# Mutating a minibinder against YtxJ

The target is the bacillithiol system protein YtxJ from Bacillales.

Target sequence: MKKIHSIDQFKELASSEESFFFLKHSLTCPISAAAYQEFEGFVNNGNAKGYYLAVQDSRELSSHIAETFNVRHESPQAFFIQNGKPVWHASHSKISEESLQSQL

Starting binder sequence: GVYLSSREARRIYRIYSLAQAFLAEFQAYIRRRGGRPLSEREFEEELREALRDAAALFEEPRDRREIMSLIRRLLEDYERRLRNR

Predicted complex (target, then binder):
Amino acid sequence: MKKIHSIDQFKELASSEESFFFLKHSLTCPISAAAYQEFEGFVNNGNAKGYYLAVQDSRELSSHIAETFNVRHESPQAFFIQNGKPVWHASHSKISEESLQSQL
Amino acid sequence: GVYLSSREARRIYRIYSLAQAFLAEFQAYIRRRGGRPLSEREFEEELREALRDAAALFEEPRDRREIMSLIRRLLEDYERRLRNR
Repeated sequence: MKKIHSIDQFKELASSEESFFFLKHSLTCPISAAAYQEFEGFVNNGNAKGYYLAVQDSRELSSHIAETFNVRHESPQAFFIQNGKPVWHASHSKISEESLQSQL
Repeated sequence: GVYLSSREARRIYRIYSLAQAFLAEFQAYIRRRGGRPLSEREFEEELREALRDAAALFEEPRDRREIMSLIRRLLEDYERRLRNR
């Protein structure tokens, strides 16, 4: 599971990957720590490509995603992105291996 | 003495435990950054984020207010102590 820092990295990812999962992770949120484990497990099982940001390290990118996707920022927040568009998102305890798997 | 119903006791326990978990994560974050206090702007951003995340976990407005108030107090107390050392 690969960390993304910048808007340029995200734009490259959105244009080069047909589909992927993306997690907004907060380093200061215990709910986000739990969701990160679920997300990492899902990606590491080889189910799909997954990437994340840490809000504290990438606030510009976090804001860009909220603005571009027109989805209110939350953390933790996961997206399933197809052809550069958010086709699904979930936040907090709704981020689970089960909910991620159901997108495939 | 006043006793609490088991429902009220579980509610108080959940609020307190969650607030302490937010404090613990914040303390760990500060330690990983070298233990220095955040700027006032950075602290306000982190506090706002924590309050938003915590409030989202409760449906009842009273519970939201209580968890937010407790988190604010805990994080502000910690930040103040960090600055005074």

All structures and binding effects described here are computed predictions, not experimental measurements.

## 1. Candidate D53N

Does the binder mutation D53N weaken the predicted interaction with the target?

Yes, the modelled interaction weakens, so the starting design remains the parent sequence, the best so far and the basis for the next candidate. Asp53, on binder helix 2, rests against target Cys29 and hydrogen-bonds to target Ser75. Asn53 keeps these contacts and adds a hydrogen bond to the Ser75 backbone. The contacts do not explain the decline, though the negative charge of aspartate may matter.

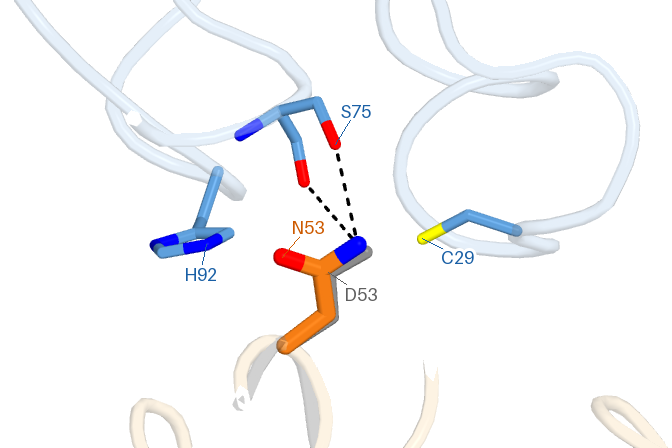
D53N is shown with the old side chain in gray, the new one in orange, and target Cys29, Ser75 and His92 in blue. Dashes in these pictures mark polar contacts in a single prediction; only those that persist from model to model count as bonds in the text.

## 2. Candidate R52D

In which direction is R52D predicted to shift affinity for the target?

In neither; predicted affinity is about the same, and the parent sequence is kept. Arg52, on binder helix 2, lies near another positive side chain, target Arg72. Asp52 removes that pairing of like charges but forms no lasting contact of its own, which suggests that the repulsion costs little.

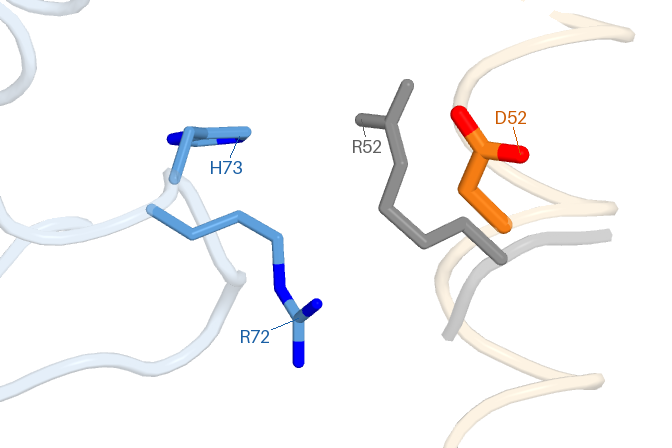
R52D is shown with target Arg72 and His73.

## 3. Candidate Y29L

Would Y29L be expected to mature affinity?

No, it sharply erodes predicted affinity and is dropped. Tyr29, on binder helix 1, lies against target Leu27, Thr28 and Gln56. With leucine there, the binder cannot be placed reliably on the target. Leucine is hydrophobic but lacks tyrosine's reach, flat ring and hydroxyl, so it probably cannot cover this partly polar patch.

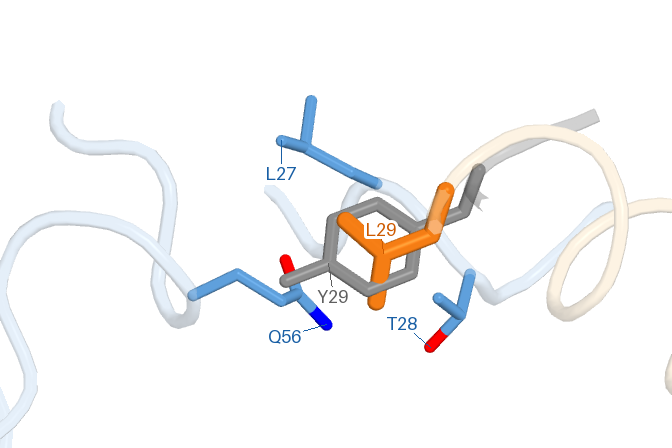
Y29L is shown with target Leu27, Thr28 and Gln56.

## 4. Candidate R52E

The R52E candidate and the parent sequence are predicted to bind about equally. True or false?

True, their computed binding is similar, and the mutation is not adopted. Glutamate reaches farther than aspartate and could in principle pair with target Arg72, which binder Arg52 approaches. Yet Glu52 also finds no stable partner, so neither acidic residue turns the nearby charge to advantage.

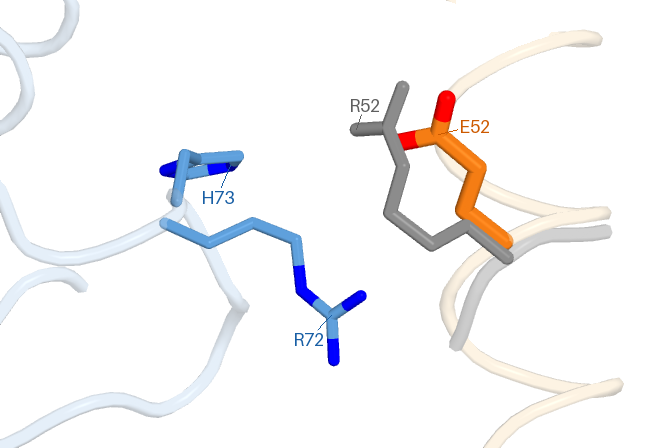
R52E is shown with target Arg72 and His73.

## 5. Candidate R7P

Does R7P weaken the modelled interaction between binder and target?

No, the predicted interaction is essentially unaffected, and the parent sequence stands. Neither arginine nor proline at this position in binder helix 1 makes sustained contact with the target. Proline often disrupts helices, but it may be tolerated here because it falls so early in the helix.

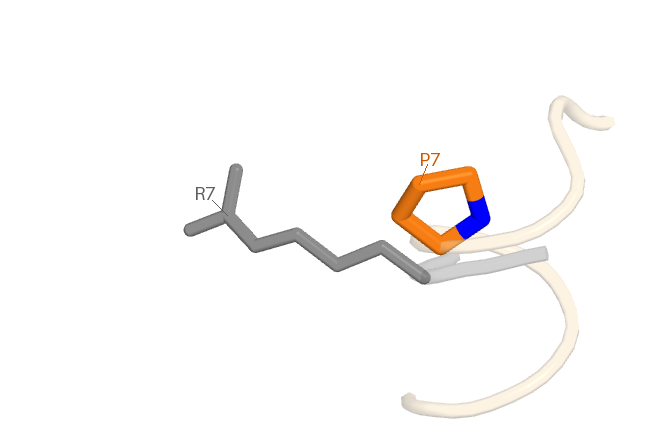
R7P is shown with no target residue close enough to be drawn.

## 6. Candidate E25F

Which way is E25F expected to move affinity?

Downward; predicted affinity drops steeply, and the mutation is discarded. Glu25, on binder helix 1, sits against target Thr28 and Pro30, where a loop meets a helix. The Phe25 candidate has no dependable binding position. A bulky, wholly nonpolar ring may fit poorly beside the threonine hydroxyl and the loop backbone.

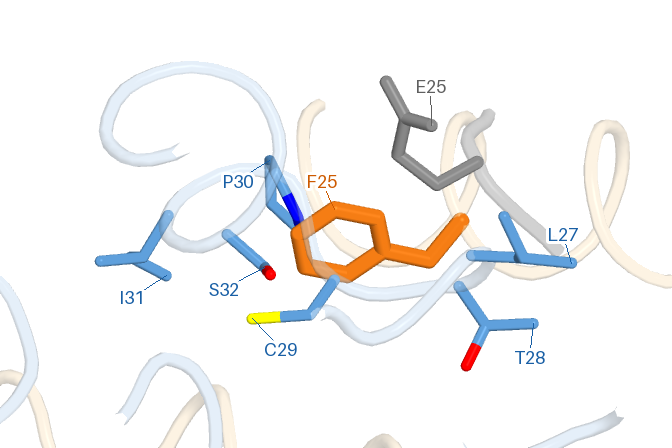
E25F is laid onto the parent sequence's pose, with target Leu27, Thr28, Cys29, Pro30, Ile31 and Ser32.

## 7. Candidate R52M

Would R52M count as an affinity-maturing mutation in the predictions?

No, computed affinity falls a long way, so Arg52 stays. Methionine removes the positive charge near target Arg72, but the arrangement of the whole complex becomes uncertain. Losing arginine is unlikely to be the sole cause, since aspartate and glutamate are both tolerated. The contacts leave this result unexplained.

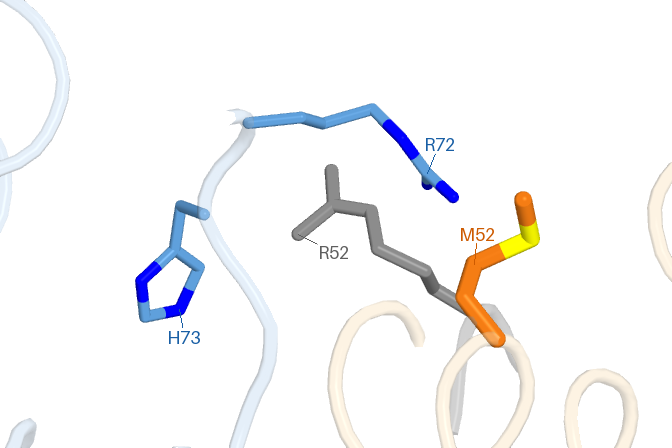
R52M is shown with target Arg72 and His73.

## 8. Candidate Y29Q

The Y29Q candidate matches the parent sequence in predicted binding. True or false?

False; it is predicted to bind far worse and is set aside. Glutamine can form hydrogen bonds, as tyrosine can, but has no ring to lay against target Leu27, Thr28 and Gln56. No well-defined complex emerges, suggesting that polarity alone cannot replace the packing of binder Tyr29.

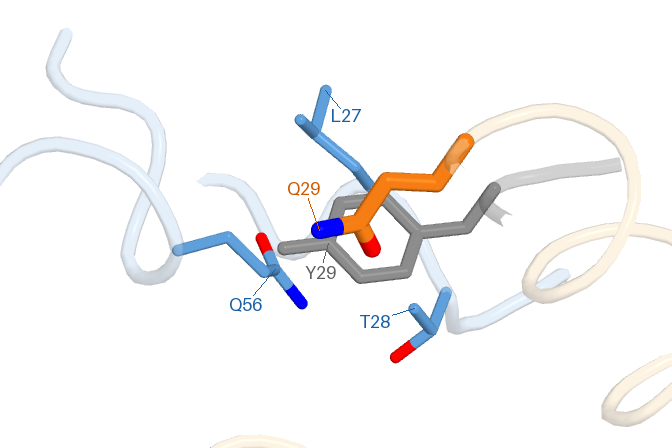
Y29Q is shown with target Leu27, Thr28 and Gln56.

## 9. Candidate E45Q

Does E45Q weaken the binder's predicted hold on the target?

No, the modelled interaction tightens, and E45Q joins the parent sequence. Glu45, on binder helix 2, lies along target Arg59 and forms a salt bridge with it. Gln45, similar in shape but neutral, keeps the packing without the bridge. The contacts alone do not account for the gain. Binder Glu46 already pairs with Arg59, so an adjacent acid may add more crowding of negative charge than useful attraction.

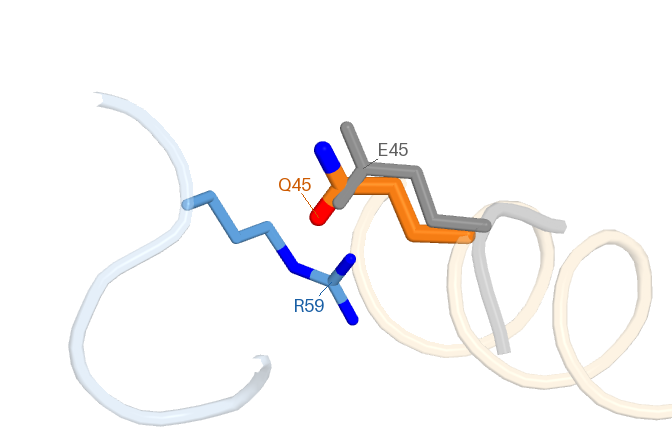
E45Q is shown with target Arg59.

## 10. Candidate Y29N

In which direction does Y29N shift computed affinity?

Downward; predicted affinity is far below that of the new parent sequence, so Tyr29 is retained. Asparagine is short and polar, probably too small to span target Leu27, Thr28 and Gln56 as tyrosine does, and the binder's placement becomes unreliable. Together with leucine and glutamine, it points to a need for a large aromatic side chain.

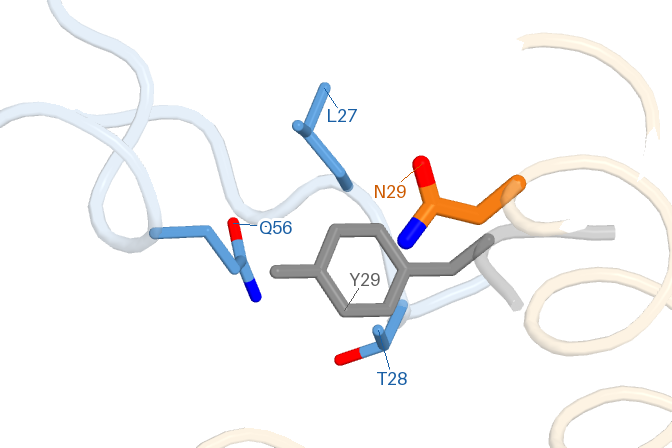
Y29N is shown with target Leu27, Thr28 and Gln56.

## 11. Candidate Q45Y

Would Q45Y be predicted to mature affinity?

No, it erodes modelled affinity, and Gln45 stays. Tyrosine still leans on target Arg59, as glutamine does, but binder Glu49 loses its hydrogen bond to target Ser75. The larger ring may disturb the seating of helix 2, so a neutral side chain here seems to need a suitable size too.

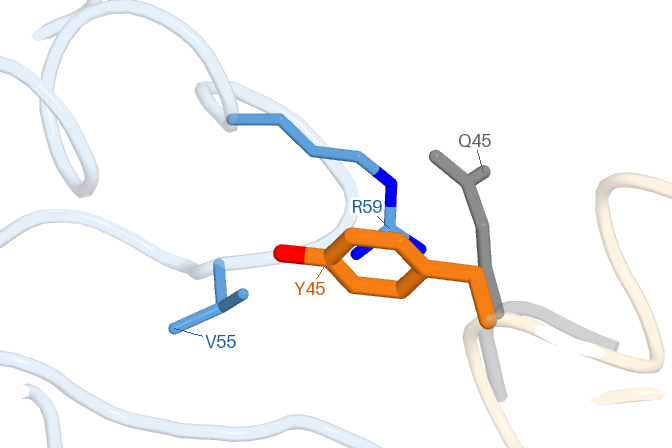
Q45Y is shown with target Val55 and Arg59.

## 12. Candidate F22H

The F22H candidate and the parent sequence are expected to bind about equally. True or false?

False; the candidate's predicted binding is much worse, and it is dropped. Phe22, on binder helix 1, nestles against target Cys29, Pro30 and Ile31, a largely hydrophobic stretch. With His22, no convincing bound arrangement is found. Its smaller, more polar ring probably covers this surface less well and is costlier to bury.

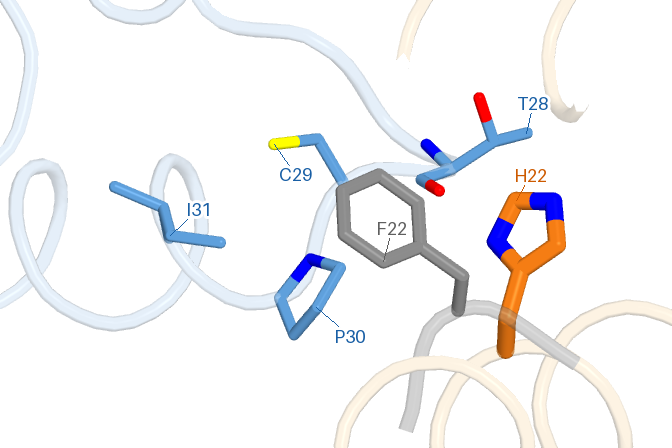
F22H is laid onto the parent sequence's pose, with target Thr28, Cys29, Pro30 and Ile31.

## 13. Candidate A21I

Does A21I weaken the computed interaction with the target?

Yes, the predicted interaction weakens greatly, so Ala21 remains. This alanine, on binder helix 1, sets its methyl group against target Pro30. With isoleucine, it is no longer clear how the binder docks. The likely reason is space, since a larger, branched side chain could hold the helix away from the target.

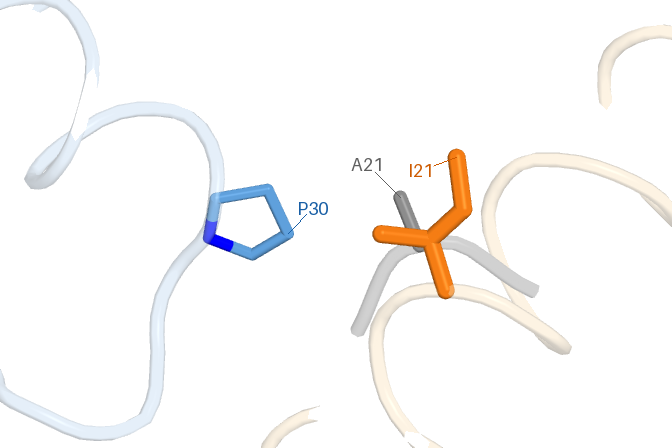
A21I is shown with target Pro30.

## 14. Candidate E25H

Which way is E25H predicted to shift affinity?

Upward; predicted affinity rises, and the parent sequence now carries E25H with E45Q. His25 preserves glutamate's packing against target Thr28 and Pro30 and also reaches target Cys29. Histidine may suit this site because it offers a flat ring that is smaller and more polar than phenylalanine's.

Other contacts shift as well. Binder Arg32 trades a hydrogen bond to the backbone of target Leu27 for packing against that residue, gains a salt bridge with target Asp57, and comes near the like charge of target Lys3. Binder Glu49 loses its hydrogen bond to target Ser75. The benefit may therefore involve more than the new Cys29 contact.

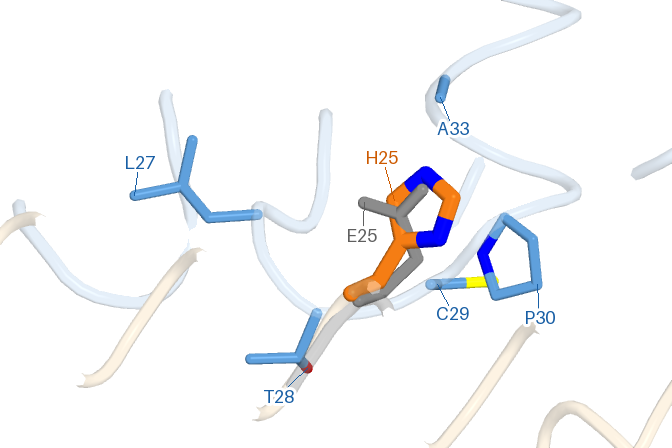
E25H is shown with target Leu27, Thr28, Cys29, Pro30 and Ala33.

## 15. Candidate L57M

Would L57M be considered affinity-maturing in the predictions?

Yes, it improves computed affinity and enters the parent sequence. Leu57, on binder helix 2, touches target Ile31, and Met57 has the same partner, so no new contact explains the improvement. The longer, more flexible methionine may simply settle more closely around the branched isoleucine.

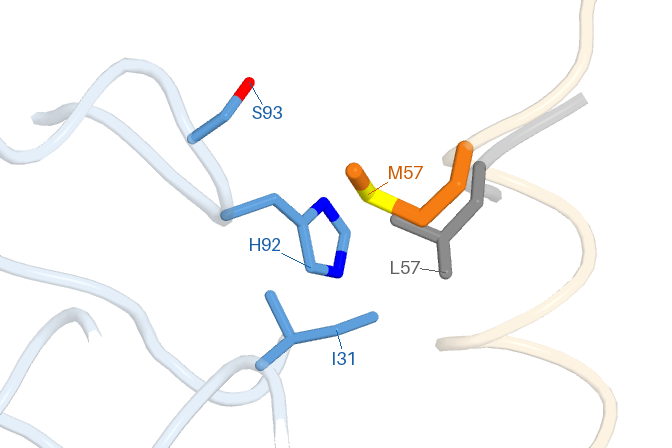
L57M is shown with target Ile31, His92 and Ser93.

## 16. Candidate M57H

The M57H candidate and the parent sequence have about the same modelled affinity. True or false?

True, they are predicted to bind about equally, and Met57 is kept. His57 meets target Ile31 just as methionine does. Because a polar ring serves about as well as a nonpolar chain, reach or shape may matter more here than hydrophobicity.

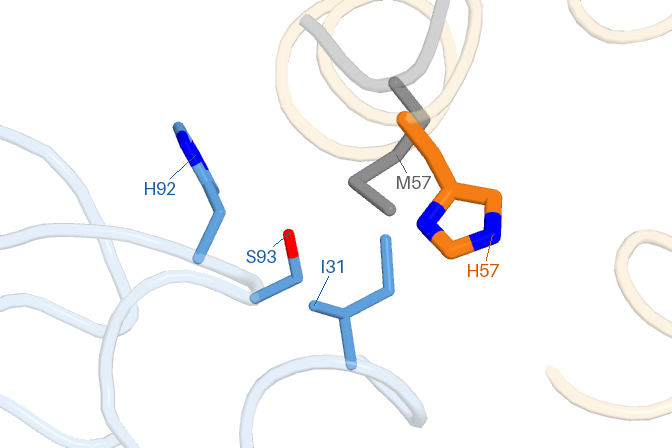
M57H is shown with target Ile31, His92 and Ser93.

## 17. Candidate E49D

Does E49D weaken the predicted interaction?

No, the computed interaction tightens, and E49D is carried forward. Glu49, on binder helix 2, hydrogen-bonds to target His73 and Ser75 in the starting design, but in the parent sequence it forms a salt bridge with target Arg59. Asp49 keeps that bridge, while binder Glu46 loses its hydrogen bond to target Thr28. These contacts give no clear reason for the gain, although the shorter acid may sacrifice less freedom of movement on pairing.

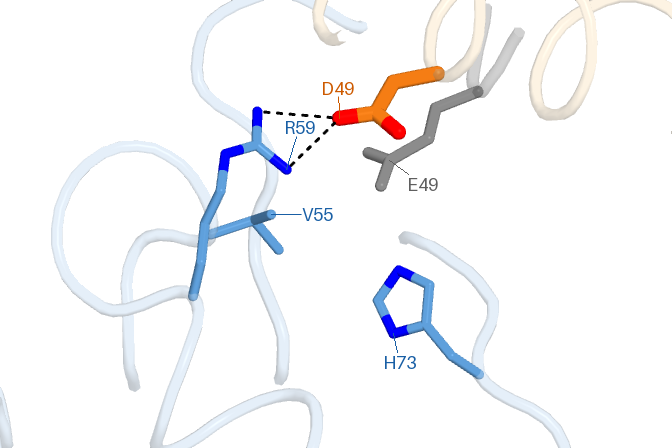
E49D is shown with target Val55, Arg59 and His73.

## 18. Candidate D53H

In which direction is D53H expected to move affinity?

Downward; predicted affinity drops sharply, and Asp53 stays. His53 retains aspartate's contact with target Cys29 and its hydrogen bond to target Ser75, and it also presses against that serine and bonds to its backbone. Binder Glu46 regains its hydrogen bond to target Thr28, while binder Met57 loses the contact with target His92 that it has in the parent sequence. As with asparagine, added contacts accompany a poorer result, suggesting that the site prefers a compact, negatively charged group.

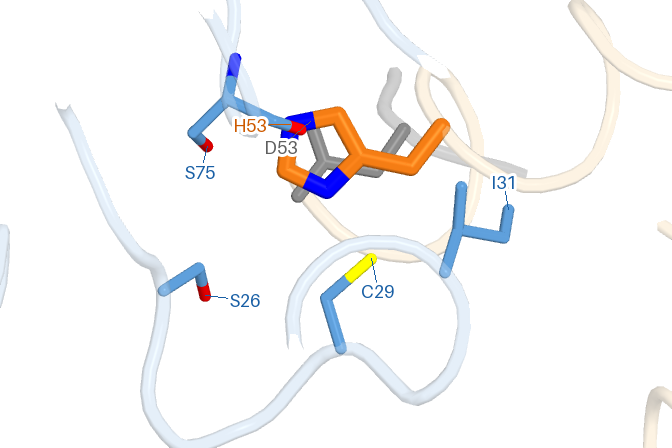
D53H is shown with target Ser26, Cys29, Ile31 and Ser75.

## What the predictions favor

The best design overall combines E25H, E45Q, E49D and L57M. It is predicted to bind far better than the starting design, and its interface is modelled with confidence.

Final binder sequence: GVYLSSREARRIYRIYSLAQAFLAHFQAYIRRRGGRPLSEREFEQELRDALRDAAAMFEEPRDRREIMSLIRRLLEDYERRLRNR

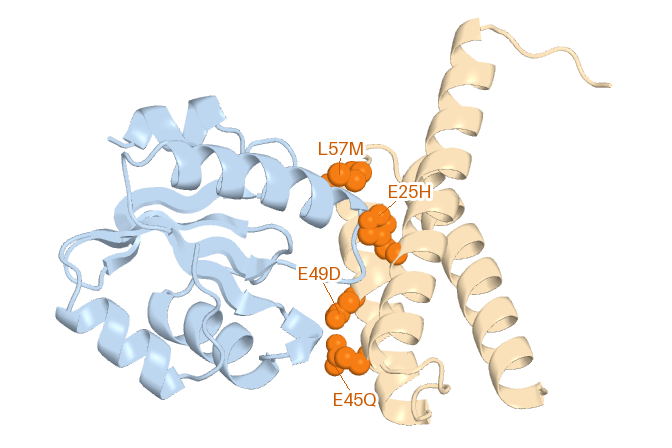
The whole final complex shows the target in pale blue and the binder in pale orange, with side chains that differ from the start as orange spheres.

On binder helix 1, the predictions favor a close fit to the target stretch from Leu27 to Ile31. That means a small Ala21 against Pro30, a nonpolar Phe22 ring over Cys29 to Ile31, a compact polar His25 ring beside Thr28 to Pro30, and a broad Tyr29 across Leu27, Thr28 and nearby Gln56.

On binder helix 2, they favor meeting target Arg59 with a neutral Gln45 and the acids Glu46 and Asp49, although Glu46 itself is never varied. Binder Asp53 supplies a short acid for target Ser75, and methionine or histidine at binder position 57 suits target Ile31.

The predictions argue against isoleucine at binder position 21, histidine at 22, phenylalanine at 25, smaller nonaromatic residues at 29, tyrosine at 45, methionine at 52, and asparagine or histidine at 53. Proline at 7 and acids at 52 make little difference. Overall, they favor side chains whose size and charge match each site over those that merely add a hydrogen bond or salt bridge.